How do you cover a patch of protein where exposed aromatic rings sit beside acidic and amide side chains? The rings are best hidden from water, while their polar neighbours need new partners if water is taken away. That is the problem our nanobody faces on its target, a small secreted protein from Penicillium. All the structures and binding outcomes here are computational estimates, and none has been measured.

Here is the target: MQISQLLLATGLFASSIFAAPIANSDWTIRDMKRVCNSENTSCTWTFGIDSGSGITDCTYVVEADDASHADGGLSKCGEYSVSSGWSGQFDPTNGFTTFSVVNDETRQQIWPGYEDSQLVSGEVVKPDQSYPPTALP

And here is the starting nanobody: QVQLVESGGGLVQAGDSLRLSCAASGRKVIFVYMGWFRQAPGKERERVASILNNGTNIDYADSVKGRFTISRDNAKRTLYLQMNTLKPEDTAVYYCAALDELQSIYWGQGTQVTVSS

Here is the predicted structure of the unmutated complex.
């Protein structure tokens, strides 16, 4: 009886065990892949967003003429808002795509980037890319 | 208004080292991509090295791999290029470049590096 009461009190004490405050951990974009159709009018990006509380799977579609070199629109992936832009201004033979990934609830953001050379043949990008999130004002 | 200003260029001998710096000033933006580019007389501008805002996704031109090291300090808004084992073929004007989170592009005015044999 006392042991059960102590275990419940200890359990409540243990359930109040404070994990160390979670520092701002890097977000990881997992298993990034881009697949474009043969006409290059649609590119599908698939990836996981891992901010430390689980992985949100995202399918992000860019439809445009020359879609692999086009800006993408704003789209939702779970609690995240995602958009993209492509730039070839530094090297038109190896441009890169920048994503904006915003957690709409916590108002934190990262800007993942991928060079065209990482995405040849629709290969999964390895290693996964991690970024420290920035608080939005 | 954002400005990039390079420093650290000069005249050195083959085998020497130099460290270039590129300081950003003006409106605070997020540079999602930064890079060093160079242009030798009579040649097209070429990418030397690039670095993403995570500080770990880095790419080098084949001609500088193993000799040059790019790094960035986001708190100081500064990009670096450590150039070791310099060769006369590294003689060029070196430019800092960046792309911000709104896809705006910025170039520095360049710093001369001259490597004598």
């Amino acid at each position: 009886m006392q042991i059960s009461q102590l275990l419940l009190a200890t359990g409540l004490f243990a359930s109040s065990i404070f994990a160390a405050p979670i520092a701002n951990s890097d977000w990881t974009i997992r298993d990034m892949k881009r697949v474009c159709n043969s006409e290059n009018t649609s590119c599908t990006w698939t990836f996981g967003i891992d901010s430390g509380s689980g992985i949100t799977d995202c399918t992000y579609v860019v439809e445009a003429d020359d879609a692999s070199h086009a800006d993408g629109g704003l789209s939702k992936c779970g609690e995240y808002s995602v958009s993209s832009g492509w730039s070839g201004q530094f090297d038109p033979t190896n441009g890169f795509t920048t994503f904006s990934v915003v957690n709409d609830e916590t108002r934190q953001q990262i800007w993942p980037g991928y060079e065209d050379s990482q995405l040849v043949s629709g290969e999964v990008v390895k290693p996964d890319q991690s970024y420290p999130p920035t608080a939005l004002p | 208004q954002v400005q990039l200003v390079e420093s650290g260029g000069g005249l050195v001998q083959a085998g020497d080292s130099l460290r270039l710096s590129c300081a950003a000033s003006g409106r605070k933006v997020i540079f999602v991509y930064m890079g060093w580019f160079r242009q030798a007389p009579g040649k097209e501008r070429e990418r030397v090295a690039s670095i993403l805002n995570n500080g770990t996704n880095i790419d080098y031109a084949d001609s500088v791999k193993g000799r040059f090291t790019i790094s960035r300090d986001n708190a100081k808004r500064t990009l670096y290029l450590q150039m070791n084992t310099l060769k006369p073929e590294d003689t060029a004007v070196y430019y800092c470049a960046a792309l911000d989170e709104l896809q705006s592009i910025y170039w520095g005015q360049g710093t001369q590096v001259t490597v004598s044999s």

Numbering runs sequentially along each chain, without an antibody scheme. At the outset, the binder's CDR1, CDR3 and framework share the target's F90, F96 and W111, while CDR2 reaches its E115, Q129 and Y131. Each mutant is made from the best design so far and compared with it.

## Mutant 1: I105->G

We begin in CDR3, where I105 rests against target Q89 and F90, and remove the side chain. Computed binding goes up, and the mutation is carried forward. The glycine backbone hydrogen-bonds to Q89, binder V32 and L52 now reach target F96, and binder L99 meets target S87. Losing bulk probably lets the surfaces settle closer.

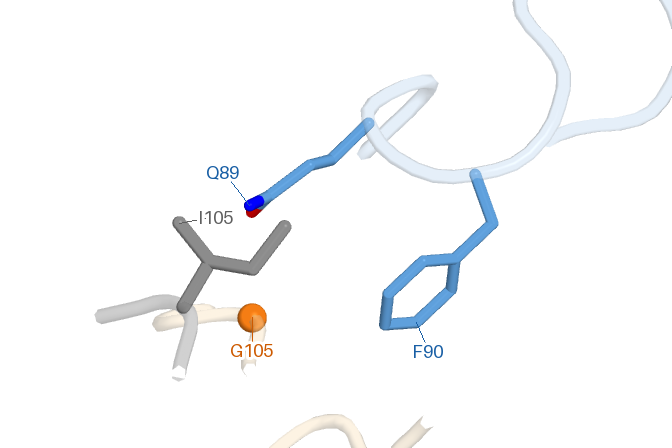
I105->G near target Q89 and F90, with the old side chain gray, the new residue orange and target residues blue. Throughout, dashed lines are the polar contacts of just the one model drawn; the text follows the consensus of the predictions, so the two can differ.

## Mutant 2: V32->F

V32 in CDR1 nestles among target F96, T98 and W111. With phenylalanine there, computed binding goes down sharply. The complex can no longer be modelled with confidence, so we can only guess that the ring is too large for the space. Valine stays.

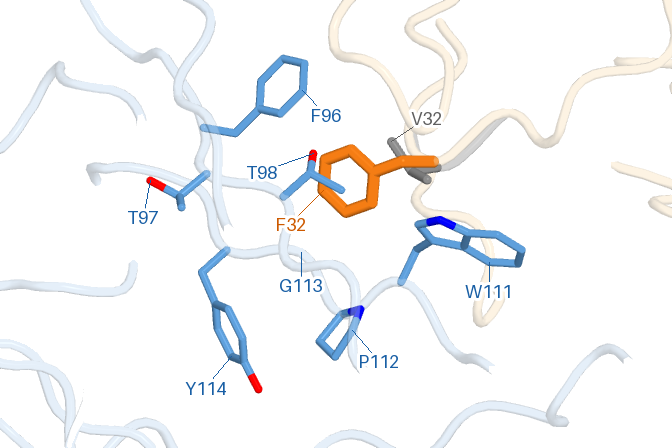
V32->F, with target F96, T98 and W111 among its surroundings.

## Mutant 3: G105->L

Now leucine replaces the CDR3 glycine whose backbone bonds to target Q89. This sends computed binding far down, and we keep glycine. Leucine touches target Q89 and F90, but the backbone bond disappears, binder W107 leaves F90, and binder Q103 loses its hydrogen bond to target T98. Bulk seems to shift the fit, at a cost that new polar contacts with target D91 and E115 do not repay.

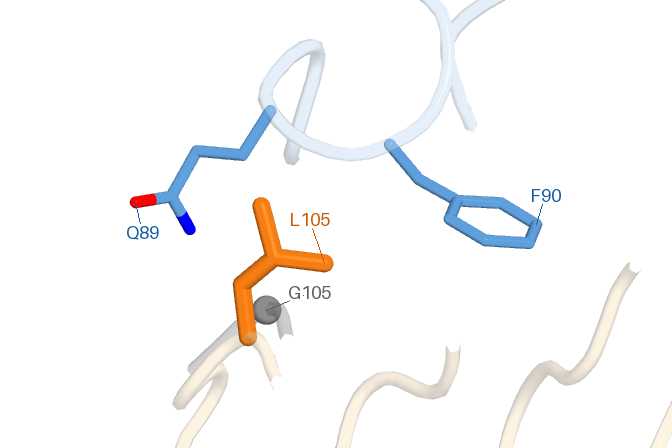
G105->L beside target Q89 and F90.

## Mutant 4: Y33->Q

The ring of Y33, in CDR1, lies against target F90 and F96. When it becomes glutamine, computed binding goes down. Glutamine holds on to F96 and hydrogen-bonds to target E115, but gives up F90. The new bond is apparently worth less than the aromatic surface, so tyrosine remains.

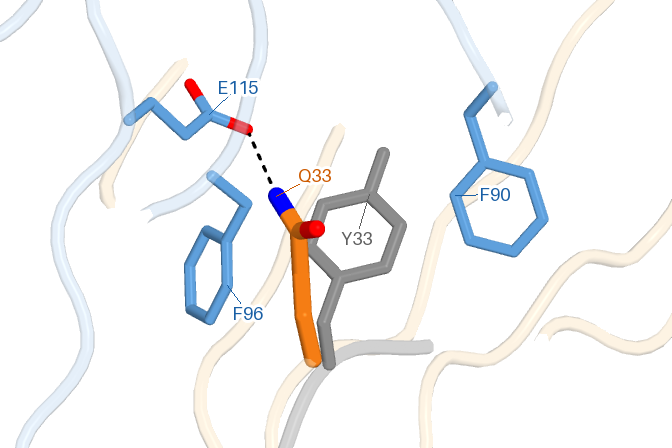
Y33->Q with target F90, F96 and E115.

## Mutant 5: Y33->K

What about lysine in place of that same tyrosine against target F90 and F96? Computed binding goes down here too, and the mutation is dropped. Lysine reaches both rings and forms a salt bridge with target E115, while binder S50 and N57 lose their hydrogen bonds to target E115 and Q129. A flexible chain may be a poor substitute for a flat ring, even with a complementary charge.

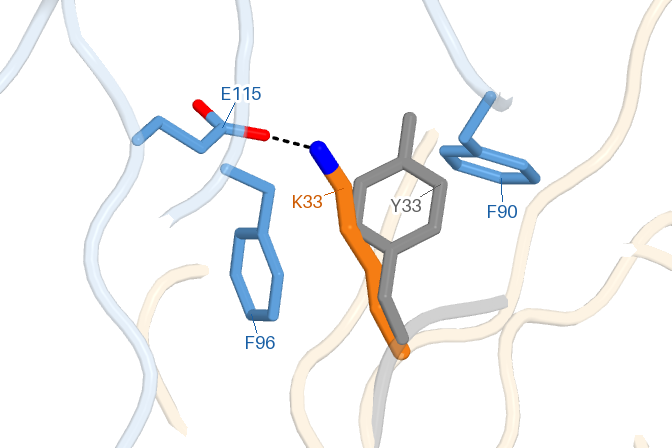
Y33->K with target F90, F96 and E115.

## Mutant 6: G105->T

Back in CDR3, we exchange G105, with its backbone bond to target Q89, for threonine. Computed binding holds about level, so glycine stays. Threonine makes its own hydrogen bond to Q89 and touches target F90. Elsewhere, binder N57 switches from target Q129 to Q118, and contacts with target F96 and E115 are lost. The gains and losses appear to cancel.

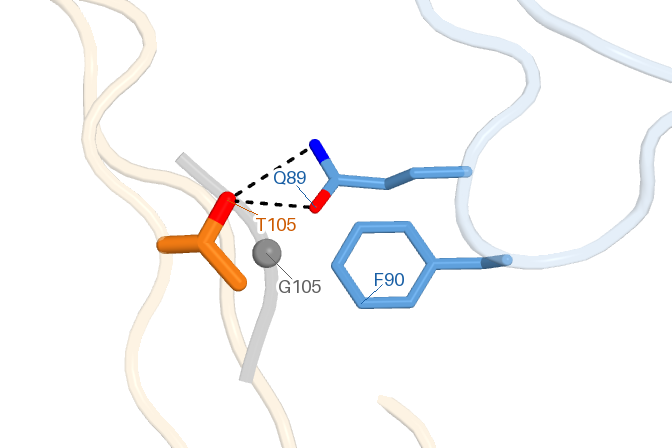
G105->T next to target Q89 and F90.

## Mutant 7: E101->L

E101 in CDR3 leans on target W111, and leucine offers that ring an uncharged, greasy neighbour. Computed binding goes down, leaving glutamate in place. Leucine still meets W111, but binder Q103 loses its hydrogen bond to target T98. Perhaps glutamate suits this spot because its methylenes can cover the ring while its charge stays in water.

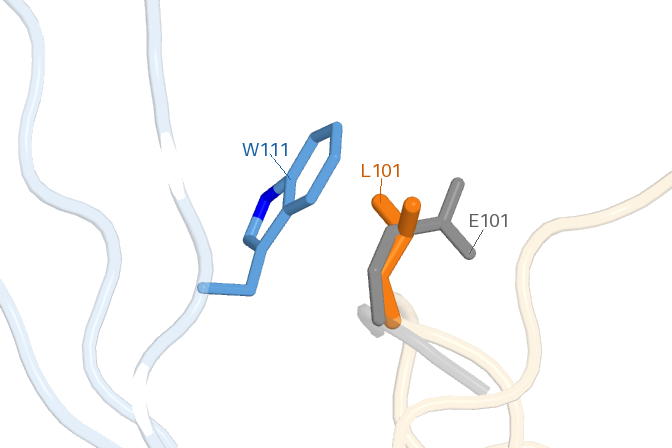
E101->L alongside target W111.

## Mutant 8: Q103->R

Further along CDR3, Q103 hydrogen-bonds to target T98 and the backbone of target G85. Arginine leaves computed binding essentially unchanged and is not adopted. It lies along target S84 and G85 and bonds to T98, including its backbone. Binder L52 gains target Y131 as binder V32 loses target F96. Either long hydrogen-bond donor seems able to serve.

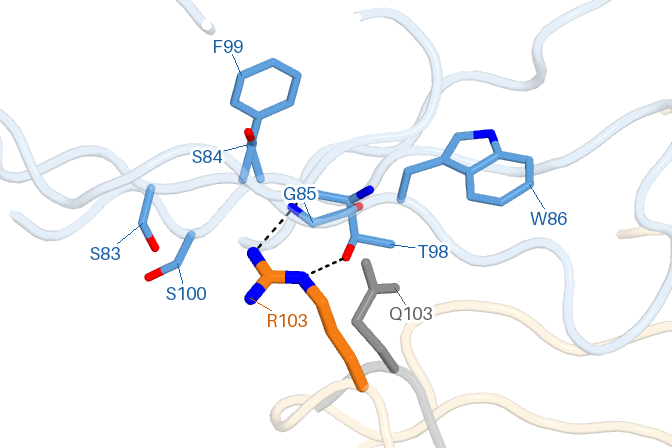
Q103->R near target S84, G85, T98 and their neighbours.

## Mutant 9: I30->V

Next we trim a carbon from I30, a CDR1 residue in contact with target W111. There is no real change in computed binding, and isoleucine is retained. Valine still reaches W111, suggesting that the extra carbon contributes little.

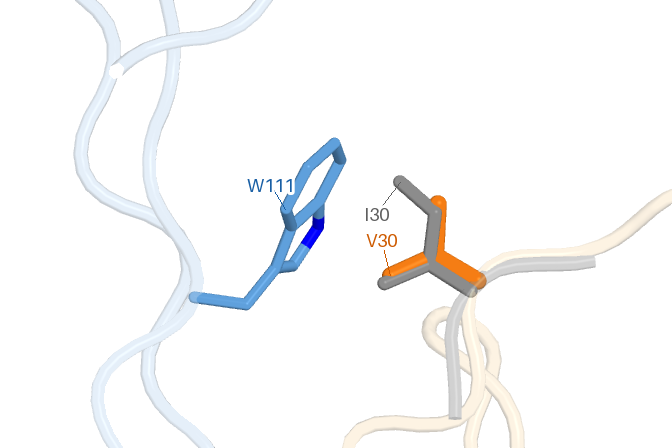
I30->V beside target W111.

## Mutant 10: Y106->P

Y106 in CDR3 only grazes target F90. Make it proline, and computed binding goes down steeply, so tyrosine stays. Proline has no lasting contact with the target, but losing so faint a touch hardly explains the result. More likely, its constrained backbone and missing amide hydrogen disturb the base of the loop.

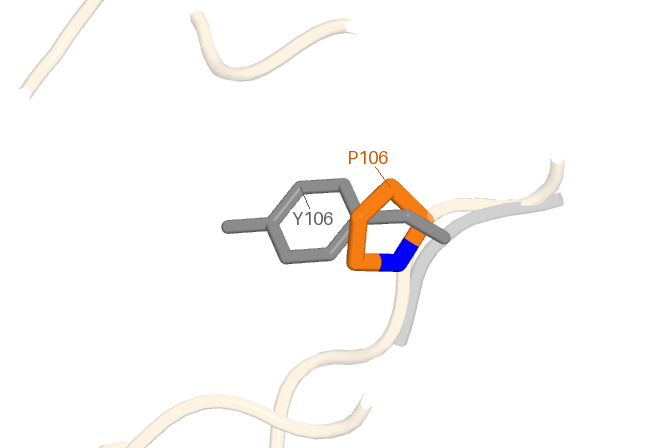
Y106->P, with no target residue near enough to be drawn.

## Mutant 11: A97->H

At the start of CDR3, the methyl group of A97 meets target F90. Histidine takes computed binding a long way down and is discarded. No reliable bound arrangement emerges. A plausible reading is that the larger, polar ring occupies room that F90 needs.

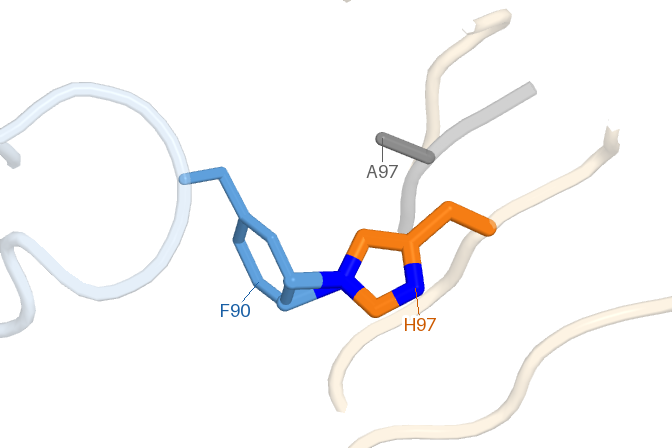
A97->H next to target F90.

## Mutant 12: Y33->W

We return to Y33 in CDR1, against target F90 and F96, and substitute tryptophan. Computed binding goes up, making this the best design so far. The indole keeps both rings and also touches and hydrogen-bonds to target E115. Framework R47 gains a salt bridge to target D91 and contact with target N94, although binder Q103 loses its bond to target T98. Glutamine and lysine also reached E115, so the advantage probably lies in doing so with a broad aromatic face.

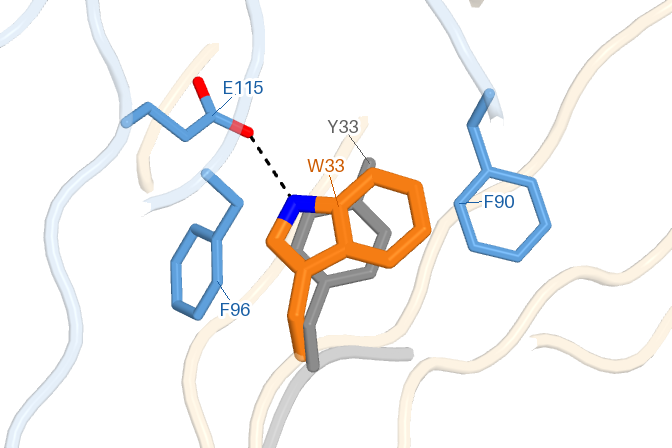
Y33->W with target F90, F96 and E115.

## Mutant 13: N54->D

In CDR2, N54 hydrogen-bonds to the backbone of target S130 and sits against target Y131. With aspartate, computed binding stays much the same, and we keep asparagine. The backbone bond goes, but aspartate touches target Q129 as well as Y131, so that bond appears dispensable.

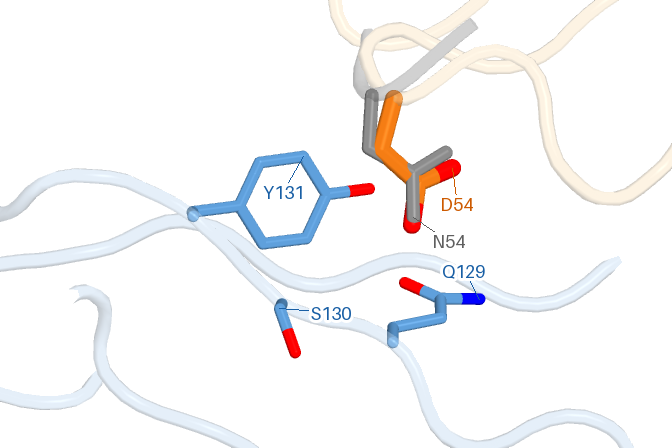
N54->D by target Q129, S130 and Y131.

## Mutant 14: L52->F

Also in CDR2, L52 contacts target F96, and we change it to phenylalanine. Computed binding goes up by a large margin, and this becomes the best design so far. The ring spans target F96, T98, G113, Y114 and E115. Binder N54, N57 and Q103 gain hydrogen bonds to target Q129, the G113 backbone and T98, respectively, while binder V32, W33 and R47 give up some packing. Phenylalanine likely fills space over the target's strands that leucine left open.

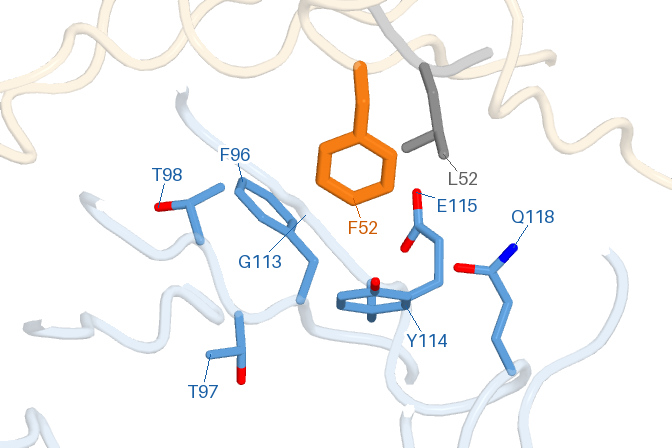
L52->F among target residues including F96, T98, G113, Y114 and E115.

## Mutant 15: G105->A

In this background, G105 of CDR3 only brushes target Q89 and F90. Adding a methyl group makes little difference to computed binding, so glycine is kept. Alanine sits against both residues and, like threonine, seems small enough to avoid crowding them.

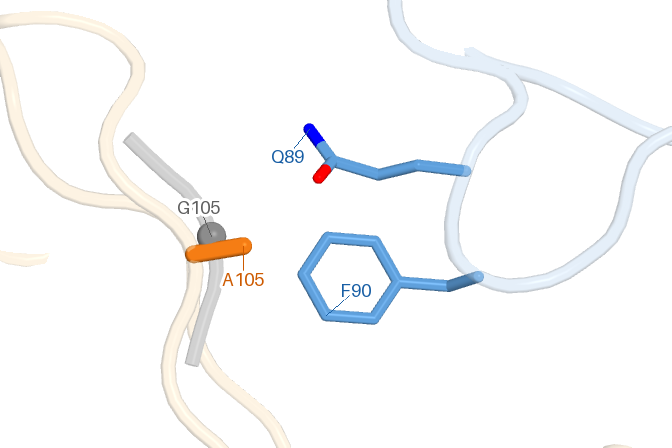
G105->A beside target Q89 and F90.

## Mutant 16: N53->Q

N53 in CDR2 makes glancing contact with target W111, and glutamine lengthens it by a carbon. Computed binding is about where it was, and the mutation is set aside. The longer amide merely skims target Y131 and P132, which suggests a peripheral position.

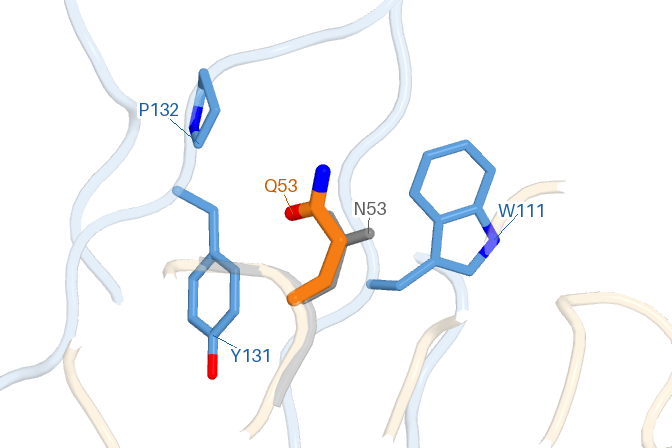
N53->Q with target W111, Y131 and P132.

## What this target wants

The best design overall is Y33->W/L52->F/I105->G. Its computed binding is far above that of the start, and its interface is predicted with confidence.

Here is its sequence: QVQLVESGGGLVQAGDSLRLSCAASGRKVIFVWMGWFRQAPGKERERVASIFNNGTNIDYADSVKGRFTISRDNAKRTLYLQMNTLKPEDTAVYYCAALDELQSGYWGQGTQVTVSS

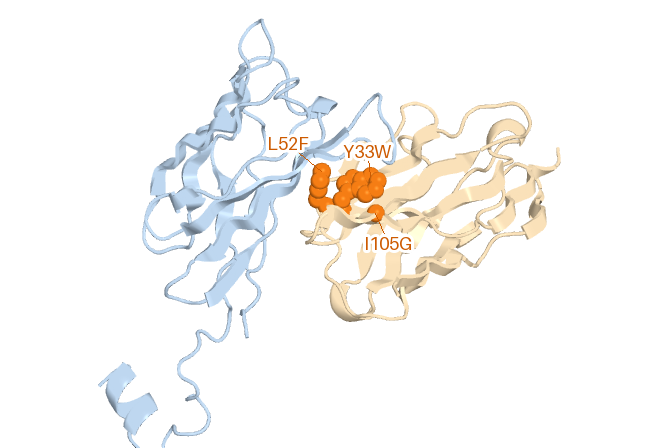
The whole final complex, with the target pale blue, the binder pale orange and side chains that differ from the start as orange spheres.

The predictions favor aromatic side chains at binder positions 33 and 52: tryptophan to cover target F90 and F96 while bonding to E115, and phenylalanine to lie across the neighbouring strands. They favor a small residue at binder 105, where glycine, alanine and threonine fare alike. Binder F37, A97, L99 and W107 surround target F90, while binder I30, V32 and E101 cover target W111. Polar binder residues at 50, 54, 57 and 103 supply hydrogen bonds, with some latitude at 54 and 103.

In the binder, the same predictions argue against large rings at 32 or 97, leucine or isoleucine at 105, flexible polar chains at 33, leucine at 101 and proline at 106. They favor adding aromatic surface where the target leaves room for it, and keeping the nearby small residues small.